Side-chain replacements in a nanobody modelled against a PemK/MazF family toxin

The target was a PemK/MazF family toxin of a type II toxin-antitoxin system from a Patescibacteria bacterium: MQNKNIHSSDIWLVSSDPSVGREYVGVRPAVVIQQEFLPEVGGLYTVMLMGSYKQKRWKHDVLVQTSEVNHLRKPTLVKVQHIQSYDVSRFIRKIGMLEDQWFLLIQEYLRSHFGL

The starting binder was a nanobody (VHH): EVQLQASGGGFVQPGGSLRLSCAASGATFDDGSMGWFRQAPGKEREFVSAIDLDDPSDHYYADSVKGRFTISRDNSKNTVYLQMNSLRAEDTATYYCAWGLGYTDEERYYYWGQGTQVTVSS

Folding the sequences together gives this model.
Amino acid sequence: MQNKNIHSSDIWLVSSDPSVGREYVGVRPAVVIQQEFLPEVGGLYTVMLMGSYKQKRWKHDVLVQTSEVNHLRKPTLVKVQHIQSYDVSRFIRKIGMLEDQWFLLIQEYLRSHFGL
Amino acid sequence: EVQLQASGGGFVQPGGSLRLSCAASGATFDDGSMGWFRQAPGKEREFVSAIDLDDPSDHYYADSVKGRFTISRDNSKNTVYLQMNSLRAEDTATYYCAWGLGYTDEERYYYWGQGTQVTVSS
Repeated sequence: MQNKNIHSSDIWLVSSDPSVGREYVGVRPAVVIQQEFLPEVGGLYTVMLMGSYKQKRWKHDVLVQTSEVNHLRKPTLVKVQHIQSYDVSRFIRKIGMLEDQWFLLIQEYLRSHFGL
Repeated sequence: EVQLQASGGGFVQPGGSLRLSCAASGATFDDGSMGWFRQAPGKEREFVSAIDLDDPSDHYYADSVKGRFTISRDNSKNTVYLQMNSLRAEDTATYYCAWGLGYTDEERYYYWGQGTQVTVSS
């Protein structure tokens, strides 16, 4: 369907609409959390949604500082509870890459979350 | 499909006023910034003003428009306004609205509207 180069630890601008309940809305950054070496599954990519540092921070959320690598304009939360499996059509534009120091924290959360 | 629609341009005499509107459709924008840029013929596109969508008290103006232009947002709607007062011949340009993750940095604006022409002439 789409021929986008979506890779692990990428930060992409995604469309999170339509959404329901406590799900995030709107166009926003998201980090790709699936491993690079896993096979693609029908053009689906697993992400965690990101939001402004001014939003309520859950204790396991990862606060990412801005950098020349991630290209975020403000400190930004990775909302670790907001895990989504998105079709490639929701991916709008690559913004940057999440640095290993933050990505490792996400991975530690996921390991704990799934009891692995 | 995400679209930004700029409107409100026109012909005005020096010292006059215009109000530009930028309406977003096809997506919800609750973060990032909405910006206004302008381009006169033969010149590079330049920053005019921007407003932060998650904190509208954070707004920015180019020095050349400070005190004359005011950016604002309708919180219940995907619409941003640029009130342009005390217009000068130098303000003549095509005005573009854009959405992105930058304040004054044009390279960080990812959605762009079609321009609306502002002409200031006696």

The site on the target combined strand residues, including the hydrophobic L13, V27, P29 and I95 and the basic R28 and R93, with loops bearing S52, K54, Q55, H71, R73 and K74. Residues are numbered sequentially along each chain, without an antibody numbering scheme. All structures and changes in binding were computed, and none was measured.

1. G32D replaced a glycine in the binder's CDR1 that only grazed target R73. The calculation disfavored it, and the variant could not be placed reliably on the target. Despite the nearby positive charge, the position may lack room for aspartate or may need the backbone freedom of glycine.

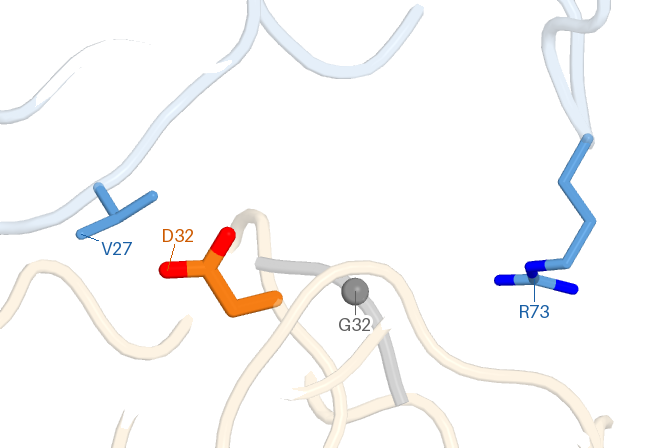
G32D beside target V27 and R73, with the old side chain gray, the new one orange and target residues blue. Only one of the repeated predictions is pictured each time, with dashes for its possible hydrogen bonds; the discussion ignores those that don't recur across predictions.

2. D30N neutralized a CDR1 aspartate that formed a salt bridge with target R28. Predicted binding was essentially unchanged. The asparagine merely brushed target V25 and R28, suggesting that this ion pair had contributed little to the starting design, which remained the current lead.

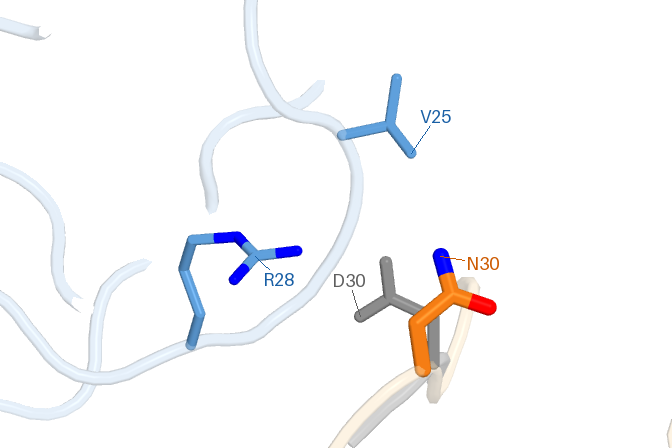
D30N with target V25 and R28.

3. Y110L exchanged a CDR3 tyrosine that rested against target L13 and R93. The calculation was indifferent, and tyrosine was retained. Leucine met the same residues, so a nonpolar surface appeared sufficient here, without a ring or hydroxyl.

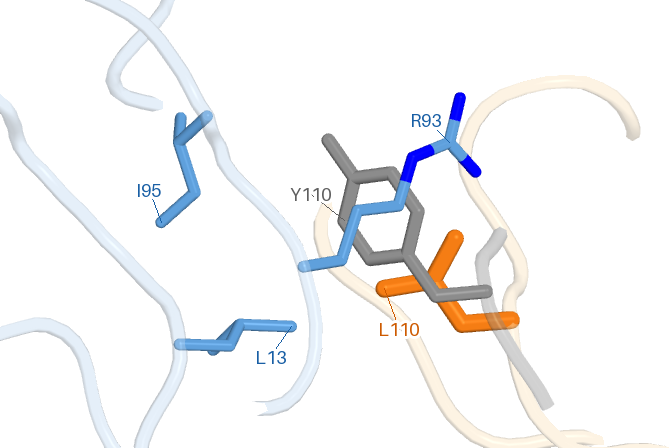
Y110L with target L13, R93 and I95.

4. R108N shortened a CDR3 arginine that lay against target H71 and hydrogen-bonded to its backbone. Neither a gain nor a loss was predicted. Asparagine made no lasting contact with the target, implying that the arginine's contacts were dispensable, although the current lead kept them.

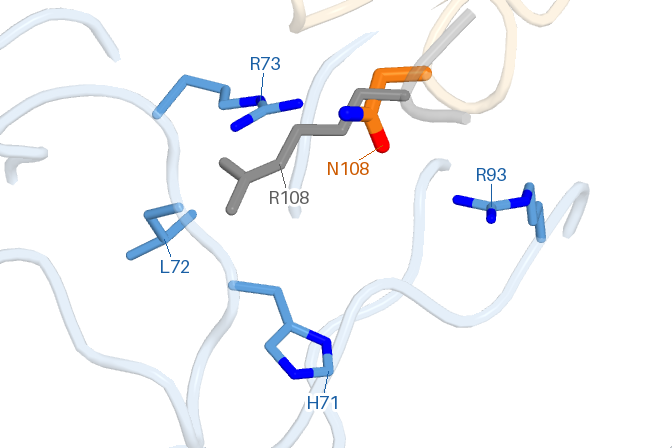
R108N with target H71, L72, R73 and R93.

5. D52E/Y109N lengthened a CDR2 aspartate that formed salt bridges with target R73 and K74, and replaced a CDR3 tyrosine with no persistent target contact. The pair brought a predicted loss, with no dependable binding arrangement. Glutamate may have carried the charge too far, or Y109 may have supported the binder's own loop; the two effects could not be separated.

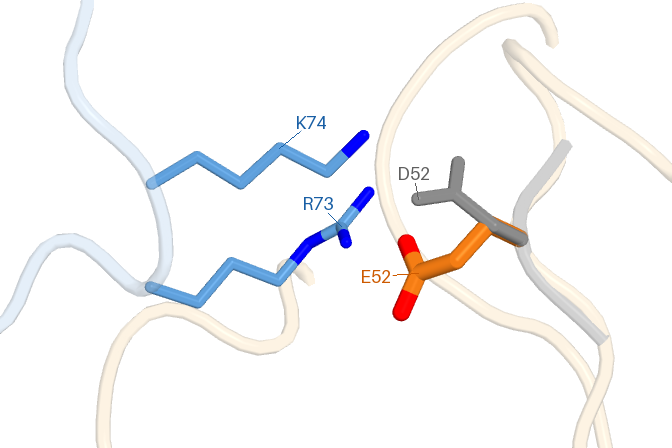
D52E with target R73 and K74, the variant being laid onto the earlier design's pose.

6. F29S removed a CDR1 aromatic ring that leaned on target V27. The prediction stayed about level, and the variant was set aside. Serine made no consistent contact, while binder D30 gained a hydrogen bond to target Q55. The ring was apparently unnecessary, or the new bond offset its loss.

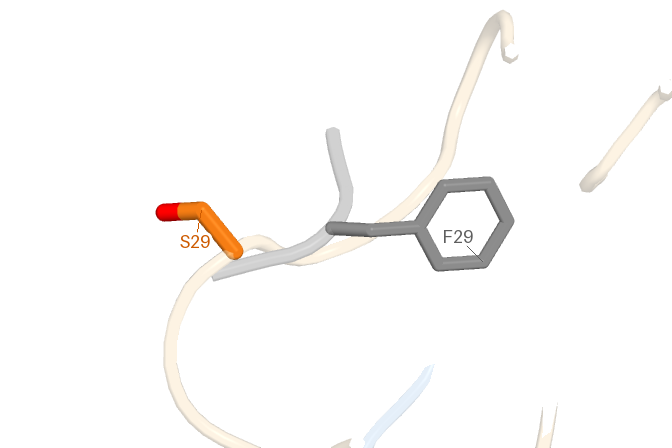
F29S, with the old binder laid onto the new pose and no target residue close enough to be drawn.

7. L101Q/D105S altered two CDR3 residues, a leucine touching target I95 and an aspartate with no regular partner on the target. This variant was favored by the calculation and became the current lead. Q101 hydrogen-bonded to target R73, whereas S105 remained out of contact. The new bond was a possible explanation, but this variant alone could not assign credit to either replacement.

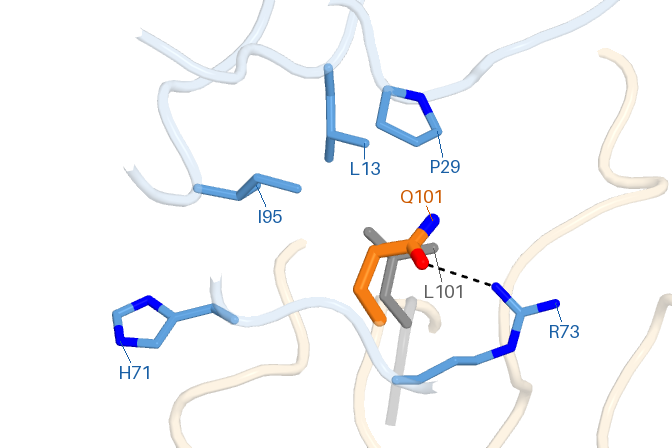
L101Q with target L13, P29, H71, R73 and I95.

8. Q101L restored the leucine while keeping S105, removing the glutamine that hydrogen-bonded to target R73. Predicted binding hardly moved, and the current lead kept Q101. Leucine nestled against target L13, R73 and I95. Elsewhere, binder Y103 and the G32 backbone gained hydrogen bonds to target R73, binder D54 met target K54, and binder T28 lost a backbone hydrogen bond with target V27. Since either residue served at 101, the earlier gain probably owed more to D105S, for reasons that the contacts did not reveal.

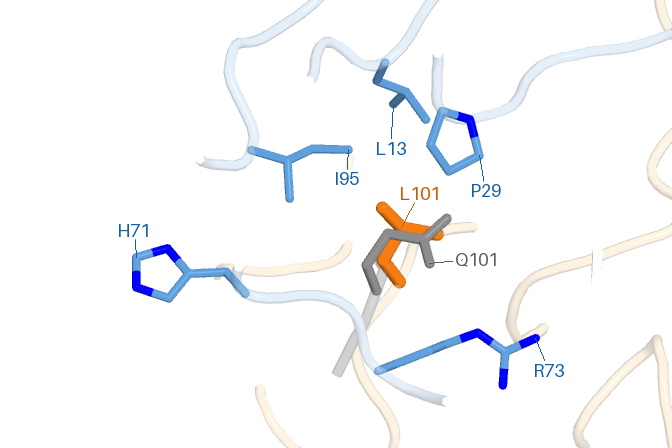
Q101L with target L13, P29, H71, R73 and I95.

9. F29L substituted an aliphatic side chain for the binder's ring against target V27. The calculation showed no preference, so phenylalanine stayed. Leucine preserved the contact, and, together with the serine result, suggested an undemanding position.

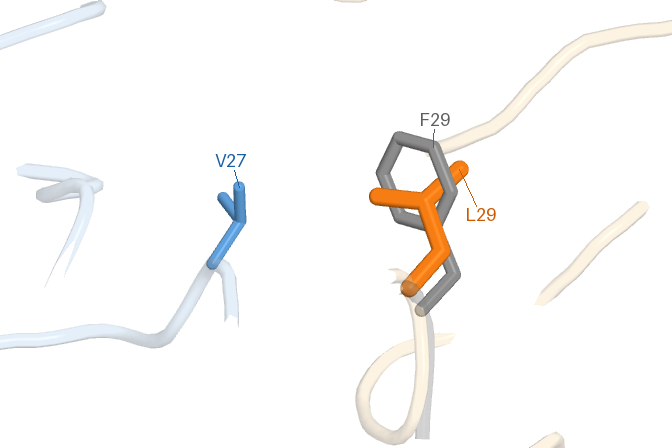
F29L with target V27.

10. F29T/Y110Q placed polar residues at two binder positions, the first touching target V27 and the second target L13, R93 and I95. A loss was predicted, and the modelled complex became uncertain. Because serine had been tolerated at 29 in the starting design, the loss of nonpolar surface at 110 was the likelier cause, though neither replacement was tested alone.

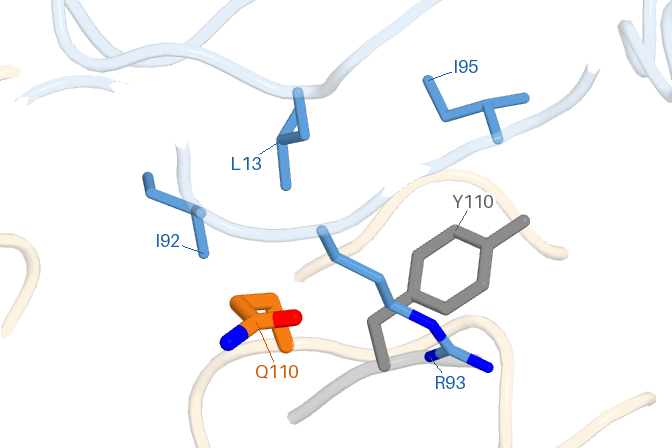
Y110Q with target L13, I92, R93 and I95.

11. D31W put a large aromatic residue in place of a CDR1 aspartate that formed salt bridges with target R28 and R73. The predicted gain was large, and the variant became the current lead. Tryptophan settled against target P29. Binder V2 now touched target V27, binder G26 formed a backbone hydrogen bond with that valine, and binder T28 hydrogen-bonded to target R28; binder F29 and R108 no longer pressed against target V27 and H71, respectively. Covering the proline with a broad ring, together with this resettling, was presumably worth more than ion pairs that must compete with water.

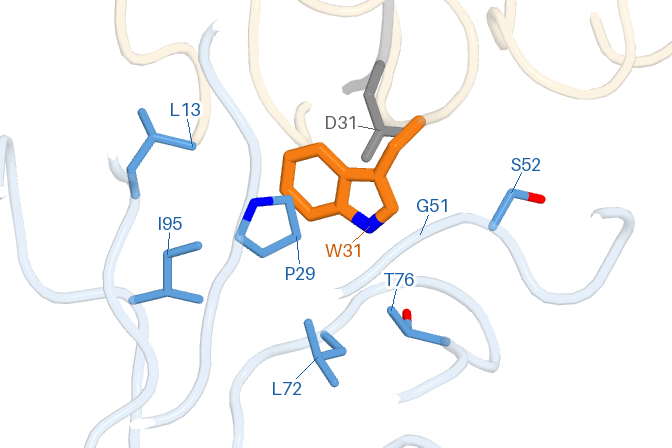
D31W with target L13, P29, G51, S52, L72, T76 and I95.

12. Y103P replaced a CDR3 tyrosine lying against target R73. The calculation favored proline, which was carried into the current lead. The contact with R73 persisted, and binder S33 gained a hydrogen bond to the same arginine. Proline may have stiffened the loop, or its smaller size may have let R73 reach the serine.

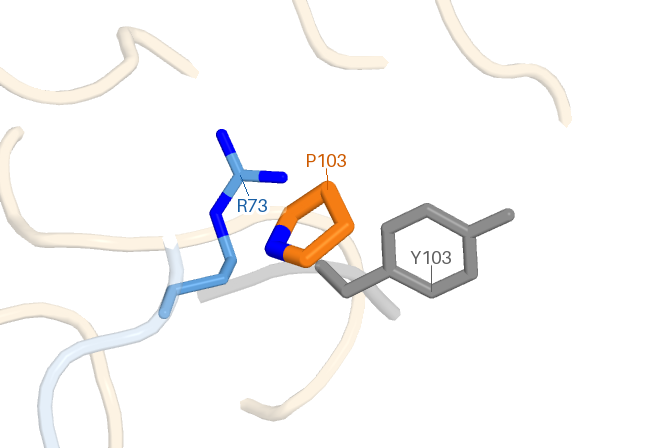
Y103P with target R73.

13. E106P introduced proline in place of a CDR3 glutamate that had no stable contact with the target. The predicted effect was negligible, and glutamate was kept. Proline also stayed clear of the target, so restricting the loop at this point seemed to offer nothing.

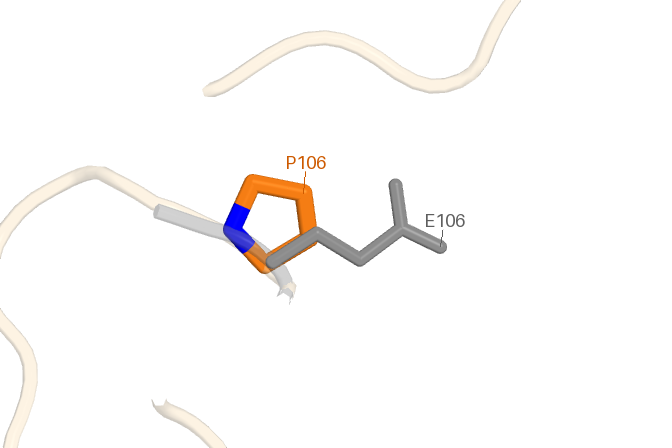
E106P, with no target residue close enough to be drawn.

14. D58T removed a CDR2 charge that was by then paired with target K74. The variant was level with the current lead in the calculation and was not adopted. Threonine did not engage the target. The salt bridge may have been redundant, since binder D52 and D54 also paired with that lysine.

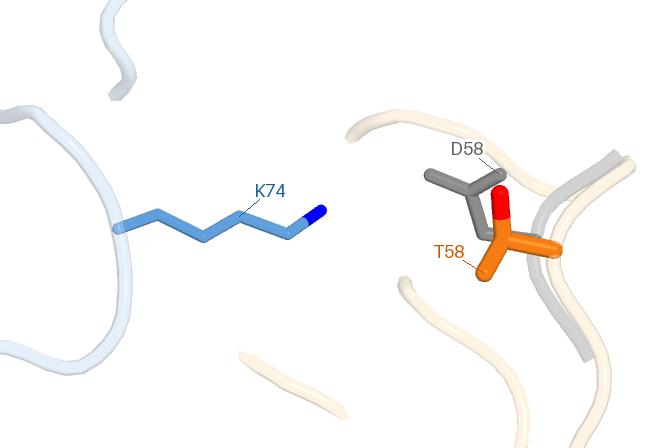
D58T with target K74.

15. D30Y/D52P replaced two binder aspartates: D30, which paired with target R28 and hydrogen-bonded to Q55, and D52, which paired with target R73 and K74. The calculation strongly disfavored the combination. Y30 lay against target V25, and P52 scarcely reached K74. Binder F29 regained target V27, but binder V2 lost it, and the bond from binder S33 to target R73 disappeared. Given the earlier tolerance of D30N, losing the charge at 52 or distorting CDR2 with proline was a plausible cause, although a penalty from the bulky tyrosine could not be excluded.

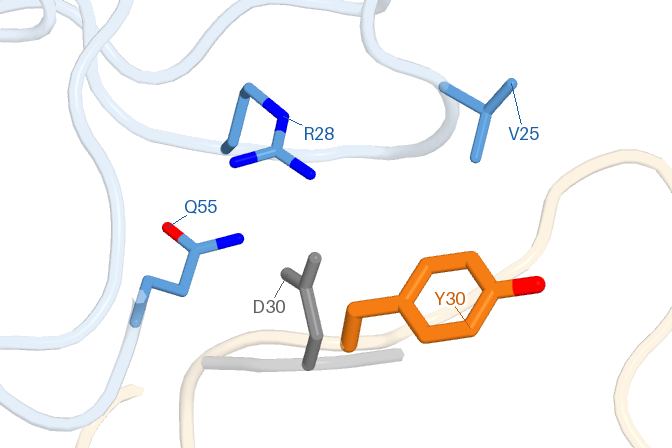
D30Y with target V25, R28 and Q55.

16. W31D returned aspartate to the position where the binder's tryptophan covered target P29. A large predicted loss followed, and tryptophan was retained. Aspartate only skimmed target G51 and S52, without recovering its former salt bridges. The contact of binder V2 with target V27 was lost, as were hydrogen bonds from binder D30 to target Q55 and from binder Q101 to the target H71 backbone. The reversal supported the view that W31 anchored the surrounding interface.

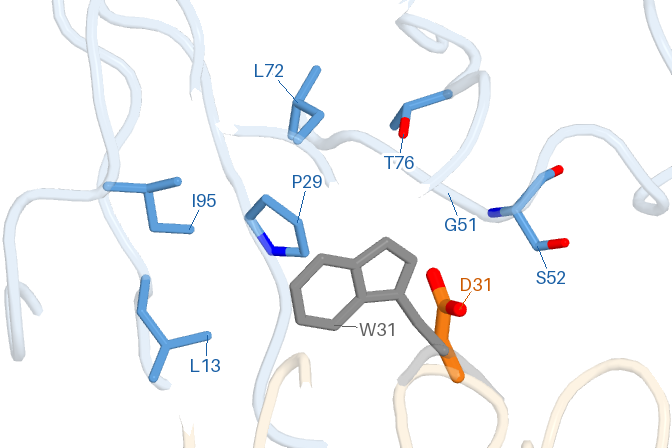
W31D with target L13, P29, G51, S52, L72, T76 and I95.

The best design overall was the variant from paragraph 12, carrying D31W/L101Q/Y103P/D105S. Its interface was modelled with confidence, and its predicted binding far exceeded that of the start.

Its sequence was: EVQLQASGGGFVQPGGSLRLSCAASGATFDWGSMGWFRQAPGKEREFVSAIDLDDPSDHYYADSVKGRFTISRDNSKNTVYLQMNSLRAEDTATYYCAWGQGPTSEERYYYWGQGTQVTVSS

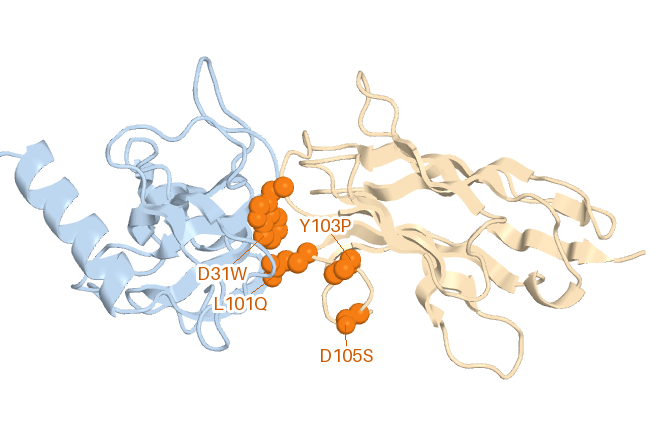
The whole final complex, with the target pale blue, the binder pale orange and side chains that differ from the start as orange spheres.

Against this target, the predictions favored above all a large aromatic side chain at binder position 31, covering target P29. Beside it, binder W99, which was never varied, lay against target L13 and V27, and a hydrophobic residue at 110, tyrosine or leucine, covered target L13 and R93. Target R73 was best served by proline at binder 103, with hydrogen bonds from binder S33 and Q101, although leucine at 101 did about as well when tested. Serine appeared preferable to aspartate at 105. The target's basic loops were met by binder D52, D54, D55 and D58, of which D54 and D55 went untested and D58 was dispensable. Binder positions 29, 106 and 108 tolerated the single replacements tried, as did 30 with asparagine. The predictions argued against aspartate at 31 or 32 and, less certainly because the replacements came in pairs, against disturbing D52 or placing a polar residue at 110. Although the site was rich in positive charge, the calculation rewarded covering its nonpolar surface more than keeping every salt bridge.